The target was a DUF721 domain-containing protein from the Bacteroidota/Chlorobiota group, of which the sequence used may represent a single domain. The binder was a nanobody (VHH), numbered sequentially along its chain rather than by an antibody scheme.

Target sequence: MKTSSPKPFSSILETVIQNLGIGGKLKKAEAMDKWAEVVGEQIGRVTAPVRIEGETLVVHVTSSAWRNELVFLKKELITKVNNSVGQEIIKEIIFR

Starting nanobody: EVQLVESGGGLVEAGGSLRLSCVASGLTLSNSSLAWFRQVPGQEREFVSHIGWTGDRIYYADSVKGRFTISRDNAKNAMYLQMNELKPDDTAVYYCAASRYVVPRPSLPSSYDFWGQGTQVTVSS

Computed backbone of the complex, before any changes:
Amino acid sequence: MKTSSPKPFSSILETVIQNLGIGGKLKKAEAMDKWAEVVGEQIGRVTAPVRIEGETLVVHVTSSAWRNELVFLKKELITKVNNSVGQEIIKEIIFR
Amino acid sequence: EVQLVESGGGLVEAGGSLRLSCVASGLTLSNSSLAWFRQVPGQEREFVSHIGWTGDRIYYADSVKGRFTISRDNAKNAMYLQMNELKPDDTAVYYCAASRYVVPRPSLPSSYDFWGQGTQVTVSS
């Protein structure tokens, strides 16, 4: 039996879109929008997400004392952010 | 509604051991930051131990390091505190505490949103 896809052209297009990372850019935008909800009030009050470059989230931190503390929390924060969007979109956080 | 229920407290002779349990409903402990605190009447709650929600950040108060071990059992949605080499100074009500968030300051009670009712531990000399 012929096994042709009902949408073979659309399957190729979906593959190209995924290779270009457009779906990933949408998830990165979602992660940044959810930052304060995900990290909670204590961390949310002293941070603001700035941008995601590749797989690195850049976060502004209001004080050097908090920046030093947050460095030790990177792994937990990375996992929380990725879980909030259901996929691994960041691998690193830089606090400035 | 989130509920945390402690158990396993009791009377034990100095040098003995107890294992405290904390069982949760309405909250998945394997995705939570978890802690044990203790309190003697007339004093503020004292930090005992913390385990981060990924499990790779574990802290103990200096007074219990080497004697107490915090752990969790995902199948039972439970957290434990194994207390060895107990001393009369360990006598207190022990509380289970949890937060849905990453906890940057694990020794502060205000970092935790959910608390159990406490279980009494009494260590006789």

The site was mostly helical. It comprised target residues Glu37 to Val39, the loop residue Gly40, Gln42 and Ile43, together with a stretch from Trp66 to Asn83 in which leucines lay among charged side chains. The starting nanobody, the initial running best, met this surface with CDR2 and CDR3. All structures and binding outcomes described here were computed, not measured.

## Variant 1

Tyr101Gln, in CDR3, was predicted to diminish binding. The tyrosine had rested against target Val39 and Gly40, whereas the glutamine variant could not be placed reliably on the target. A flexible, polar amide was probably a poor substitute for a flat ring on this patch.

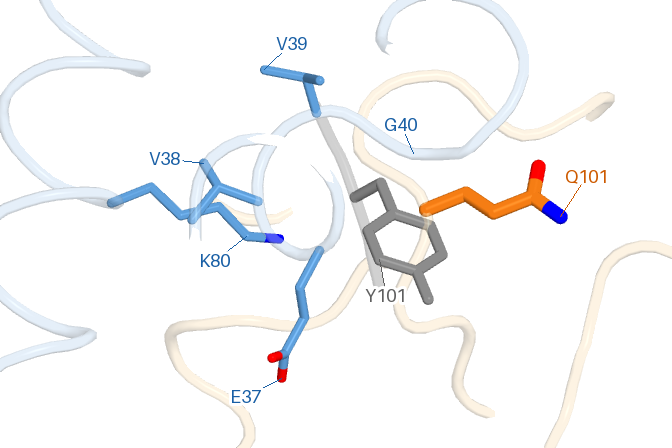
Tyr101Gln near target Val38, Val39 and Gly40, with the old side chain in gray, the new one in orange and target residues in blue. In every panel, a dashed line is a polar contact in that particular model; the text counts only contacts that most of the models share.

## Variant 2

The predicted effect of Arg57Leu with Pro104Thr was negative. In CDR2, Arg57 had touched target Leu73 and formed a salt bridge with Glu76, while Pro104 in CDR3 had nestled against target Gln42, Ile43 and Trp66. The variant gave up both a charge and a rigid ring, and its binding mode was uncertain. Either loss could have been responsible.

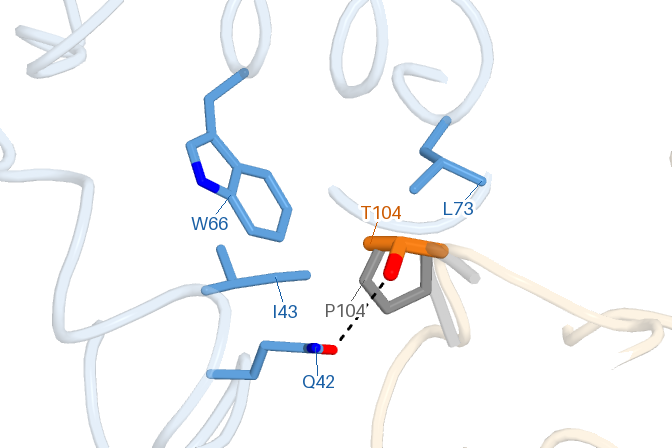
Pro104Thr beside target Gln42, Ile43, Trp66 and Leu73.

## Variant 3

Together, Gly55Glu, Tyr101Phe and Pro104Ile were predicted to diminish binding. Gly55 in CDR2 had made no lasting contact, but the other two mutations altered residues lying against target Val39 and Gly40 and against Gln42, Ile43 and Trp66, respectively. No dependable model of the complex emerged, and the three effects could not be separated.

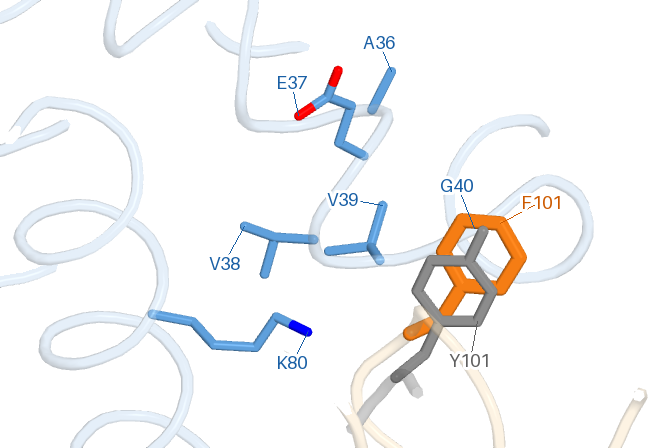
Tyr101Phe beside target Val38, Val39 and Gly40.

## Variant 4

Asp56Tyr with Arg105Ser had a negative predicted effect. Asp56 in CDR2 had only grazed target Lys75, while Arg105 in CDR3 had lain on target Trp66 and paired with Glu69. Serine had neither the reach nor the charge for that role, a possible reason why the variant lacked a well-defined position, although the new tyrosine may also have mattered.

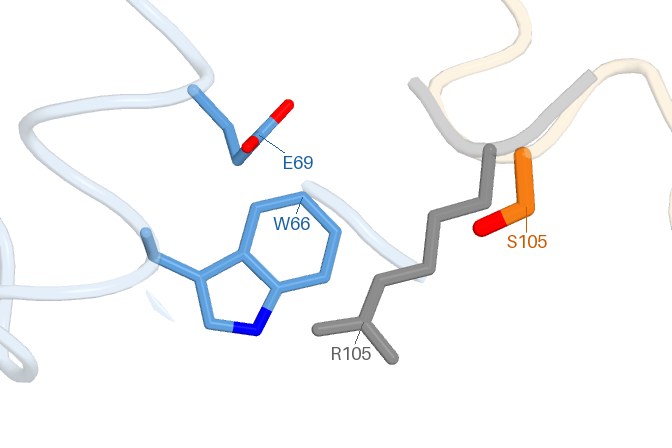
Arg105Ser with target Trp66 and Glu69.

## Variant 5

Combining Asp56Gln, Tyr101Phe and Ser111Gly was predicted to diminish binding. The mutations removed a negative charge near target Lys75, the hydroxyl of the ring beside Val39, and the CDR3 serine side chain that had hydrogen-bonded to Gln42. The resulting complex was too uncertain to show which change mattered.

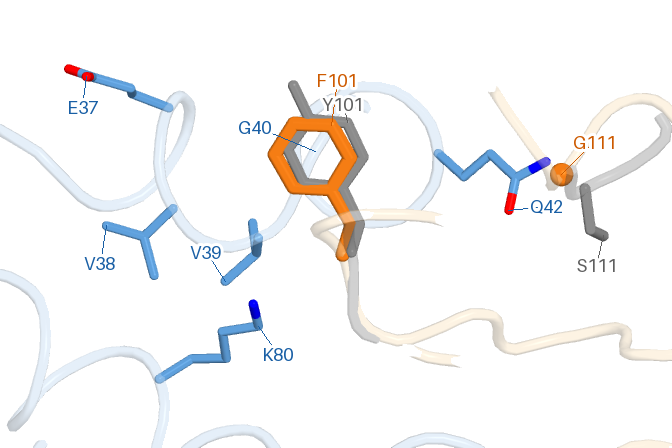
Tyr101Phe and Ser111Gly near target Val39, Gly40 and Gln42.

## Variant 6

For Trp53Lys with Arg100Gln, the predicted effect was negative. Trp53 in CDR2 had covered target Glu76, Thr79 and Lys80 and hydrogen-bonded to Glu76. Arg100 in CDR3 had bonded to Lys80 through its backbone, which glutamine could in principle also do. No trustworthy arrangement was found, but placing a lysine beside the target's own Lys80 was one plausible liability.

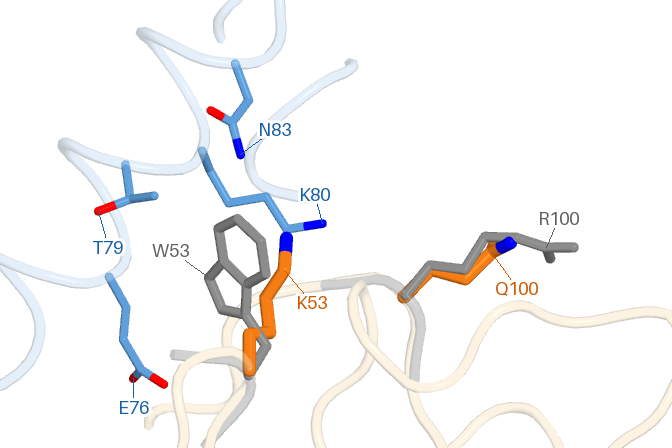
Trp53Lys and Arg100Gln, laid onto the earlier design's pose, near target Glu76, Thr79, Lys80 and Asn83.

## Variant 7

Pro104Ile alone was predicted to diminish binding. The proline's contacts with target Gln42, Ile43 and Trp66 gave way to an ill-defined complex. Because isoleucine is also nonpolar, the compact ring or its restraint of the CDR3 backbone probably mattered. This mutation could by itself have accounted for variant 3.

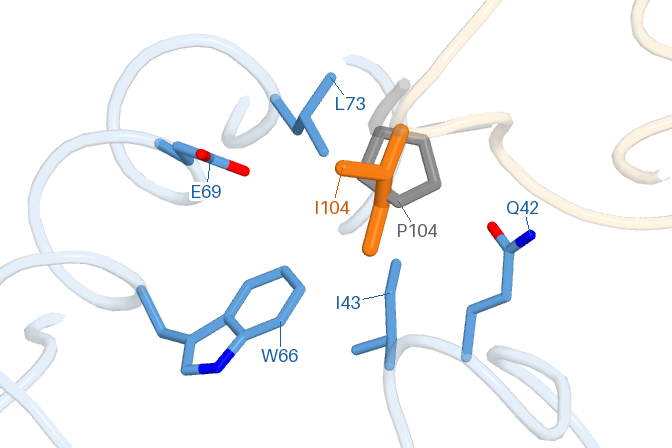
Pro104Ile among target Gln42, Ile43, Trp66 and Leu73.

## Variant 8

Thr54Lys, in CDR2, had a negative predicted effect. Threonine had fitted against target Glu76 and Thr79, and with lysine the nanobody had no clear placement. Although Glu76 offered an opposite charge, the long side chain may have been hard to accommodate or repelled by target Lys75.

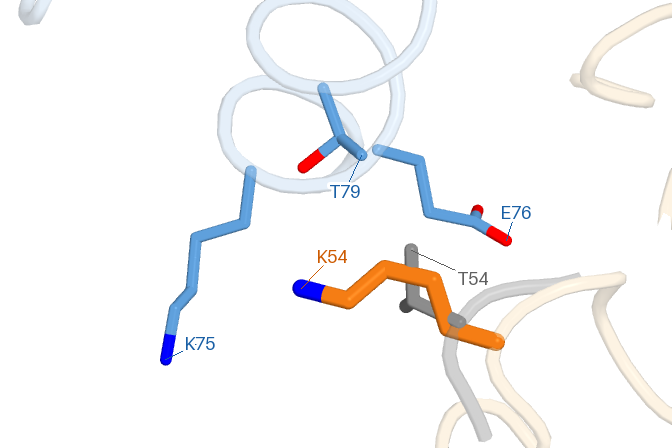
Thr54Lys beside target Lys75, Glu76 and Thr79.

## Variant 9

The pair Thr54Leu and Tyr101Leu was predicted to diminish binding. It added bulk against target Glu76 and Thr79 and removed the aromatic ring from Val39 and Gly40. The new contacts could not be established, and either change of shape might have been at fault.

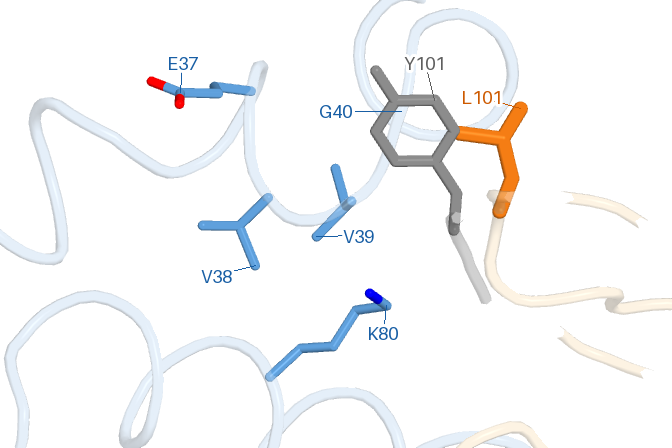
Tyr101Leu near target Val38, Val39 and Gly40.

## Variant 10

Three CDR3 mutations, Pro104Ile, Arg105Asn and Ser107Arg, gave a negative predicted effect. Ser107 had lacked a consistent partner, but the proline and arginine had both contacted target Trp66, and the arginine had paired with Glu69. The complex again remained unresolved. Since Pro104Ile had been unfavorable alone, little could be learned about the other two.

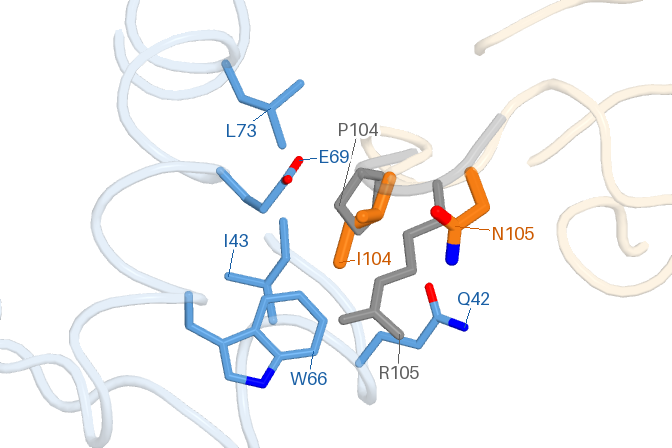
Pro104Ile and Arg105Asn near target Ile43, Trp66 and Glu69.

## Variant 11

Pro104Leu was predicted to diminish binding. Like isoleucine, leucine yielded no reliable fit in place of the proline against target Gln42, Ile43 and Trp66. Moving the branch point of the side chain thus did not help, supporting a preference for proline's own geometry.

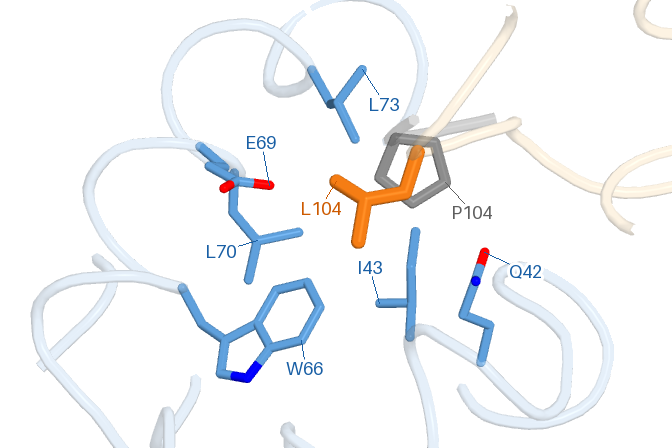
Pro104Leu among target Gln42, Ile43, Trp66 and Leu73.

## Variant 12

The predicted effect of Thr54Asp with Arg100Ser was negative. Aspartate put a negative charge where threonine had touched target Glu76, and serine shortened the residue whose backbone had bonded to Lys80. Repulsion from Glu76 was a reasonable suspect, but the binding mode was uncertain and neither mutation was tested alone.

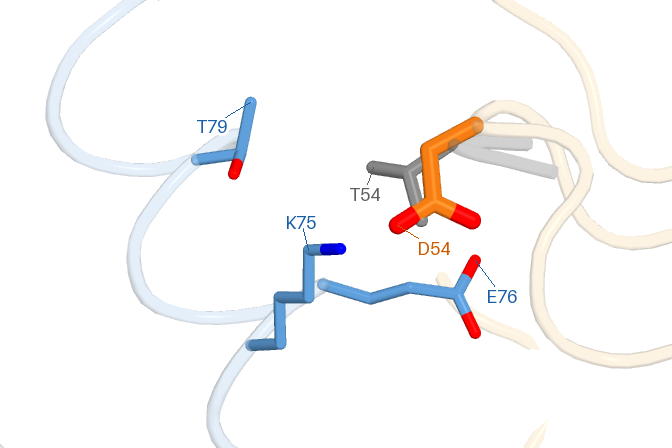
Thr54Asp beside target Lys75, Glu76 and Thr79.

## Variant 13

Trp53Leu, Thr54Ala and Ser111Arg together were predicted to boost binding greatly. Leu53 kept the backbone hydrogen bond to target Glu76 and the packing against Glu76, Thr79 and Lys80, losing only the tryptophan's bond to the Glu76 backbone. Ala54 lay against target Lys75 and Glu76 instead of Glu76 and Thr79, and Arg111 merely brushed Gln42, to which serine had hydrogen-bonded.

Elsewhere, binder Arg105 lost contact with Trp66, but Asn31 in CDR1 joined the interface, touching target Lys80 and Asn83 and hydrogen-bonding to the latter. The smaller residue at position 53 may have let CDR1 approach, although no mutation could be credited individually. All three were carried forward in the new running best.

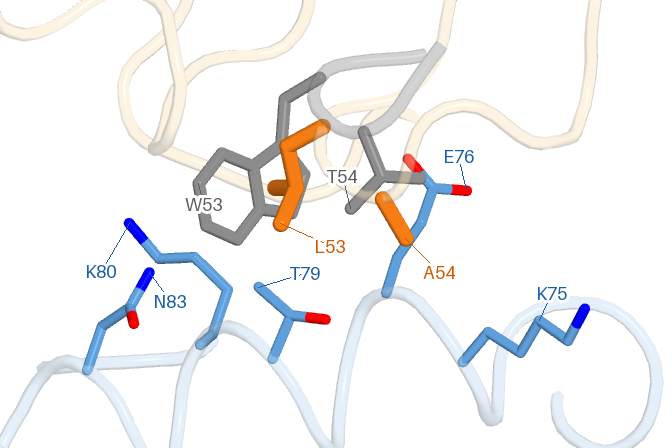
Trp53Leu and Thr54Ala near target Lys75, Glu76, Thr79, Lys80 and Asn83.

## Variant 14

Tyr101Phe was predicted to leave binding essentially unchanged. Both rings lay against target Val38, Val39 and Gly40, so the hydroxyl appeared dispensable. This suggested that the accompanying mutations had been the problem in variants 3 and 5, though those had a different background. The running best kept tyrosine.

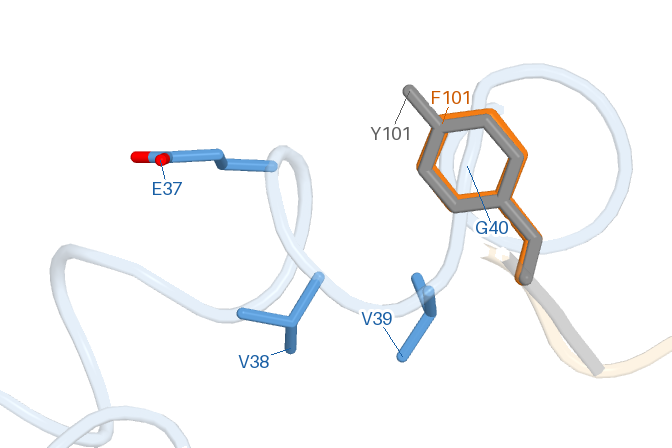
Tyr101Phe alongside target Glu37, Val38, Val39 and Gly40.

## Variant 15

Ala54Thr with Leu108Ser had a positive predicted effect. The restored threonine touched target Lys75 and Glu76, as alanine had, and CDR3 position 108 made no persistent contact before or after. Binder Asp56, however, gained a salt bridge with Lys75 and no longer sat close to the like-charged Glu76. Threonine may have repositioned its neighbor, but a contribution from Ser108 could not be excluded. Both mutations entered the running best.

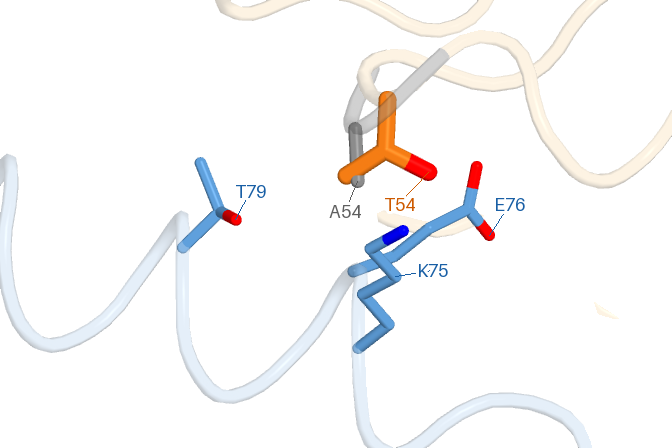
Ala54Thr beside target Lys75, Glu76 and Thr79.

## Variant 16

Arg111Glu was predicted to boost binding. Arginine had simply leaned on target Gln42, whereas glutamate formed a hydrogen bond with it. A carboxylate is a good acceptor for a glutamine amide, and the gain probably came from recovering the kind of polar link that the original serine had made. This variant became the running best.

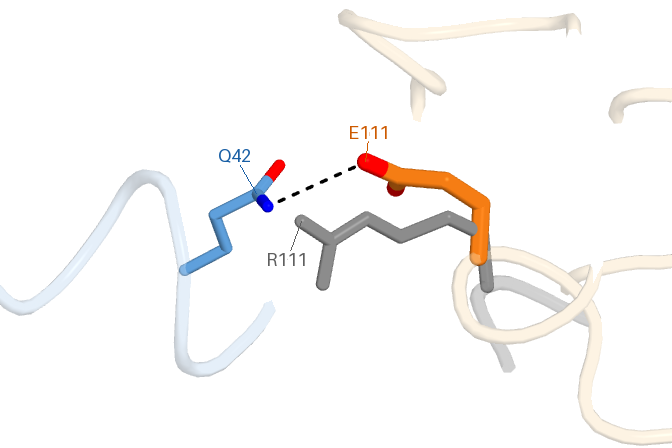
Arg111Glu next to target Gln42.

## Variant 17

Thr54Ser with Arg105Asn was predicted to diminish binding. Threonine had by then been packed against target Lys75, Glu76 and Thr79, but serine, lacking the methyl group, only skimmed the first two. Asn105 retained neither the Glu69 salt bridge nor the Trp66 contact, which arginine had regained since variant 13. Binder Leu53 also lost touch with Thr79, while Arg57 gained packing on Glu76. Both mutations thinned the interface, so neither could be blamed alone, and neither was kept.

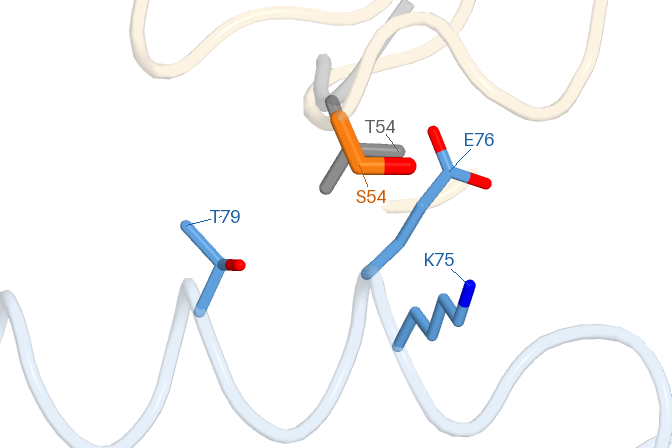
Thr54Ser beside target Lys75, Glu76 and Thr79.

## The final design and the target's preferences

The best design overall was variant 16, which differed from the start by Trp53Leu, Leu108Ser and Ser111Glu. Its interface was modelled with confidence, and its predicted binding was far better than that of the starting nanobody.

Final nanobody: EVQLVESGGGLVEAGGSLRLSCVASGLTLSNSSLAWFRQVPGQEREFVSHIGLTGDRIYYADSVKGRFTISRDNAKNAMYLQMNELKPDDTAVYYCAASRYVVPRPSSPSEYDFWGQGTQVTVSS

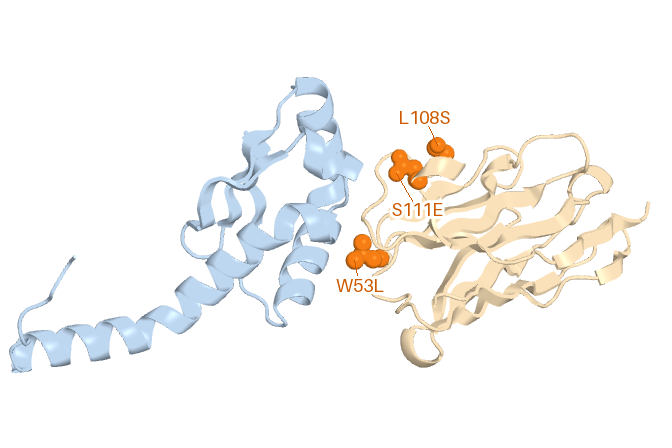
The final complex, with the target in pale blue, the nanobody in pale orange and side chains that differ from the start as orange spheres.

Along the target helix from Lys75 to Asn83, the predictions favored moderately sized CDR2 side chains flanked by complementary charges. Leucine at position 53 and threonine at 54 supplied the packing, while Asp56 paired with target Lys75 and Arg57 with Glu76. Binder Asn31 and the backbone of Arg100 added hydrogen bonds around target Lys80 and Asn83. Several of these preferences rested on combined mutations, and Asn31 was never varied.

In CDR3, the predictions favored an aromatic ring at 101 against target Val38 to Gly40, proline at 104 against Gln42, Ile43, Trp66 and Leu73, and a hydrogen-bonding partner for Gln42 at 111, where glutamate outperformed arginine. The best design also kept the nonpolar, untested Val102 against target Leu73 and Leu77, and the long, positive Arg105 reaching Trp66 and Glu69.

The clearest changes to avoid, each predicted to diminish binding on its own, were glutamine at 101, isoleucine or leucine at 104, and lysine at 54. The predictions also argued, less directly, against lysine at 53, against leucine, aspartate or serine at 54, and against removing the charges at 56, 57 and 105.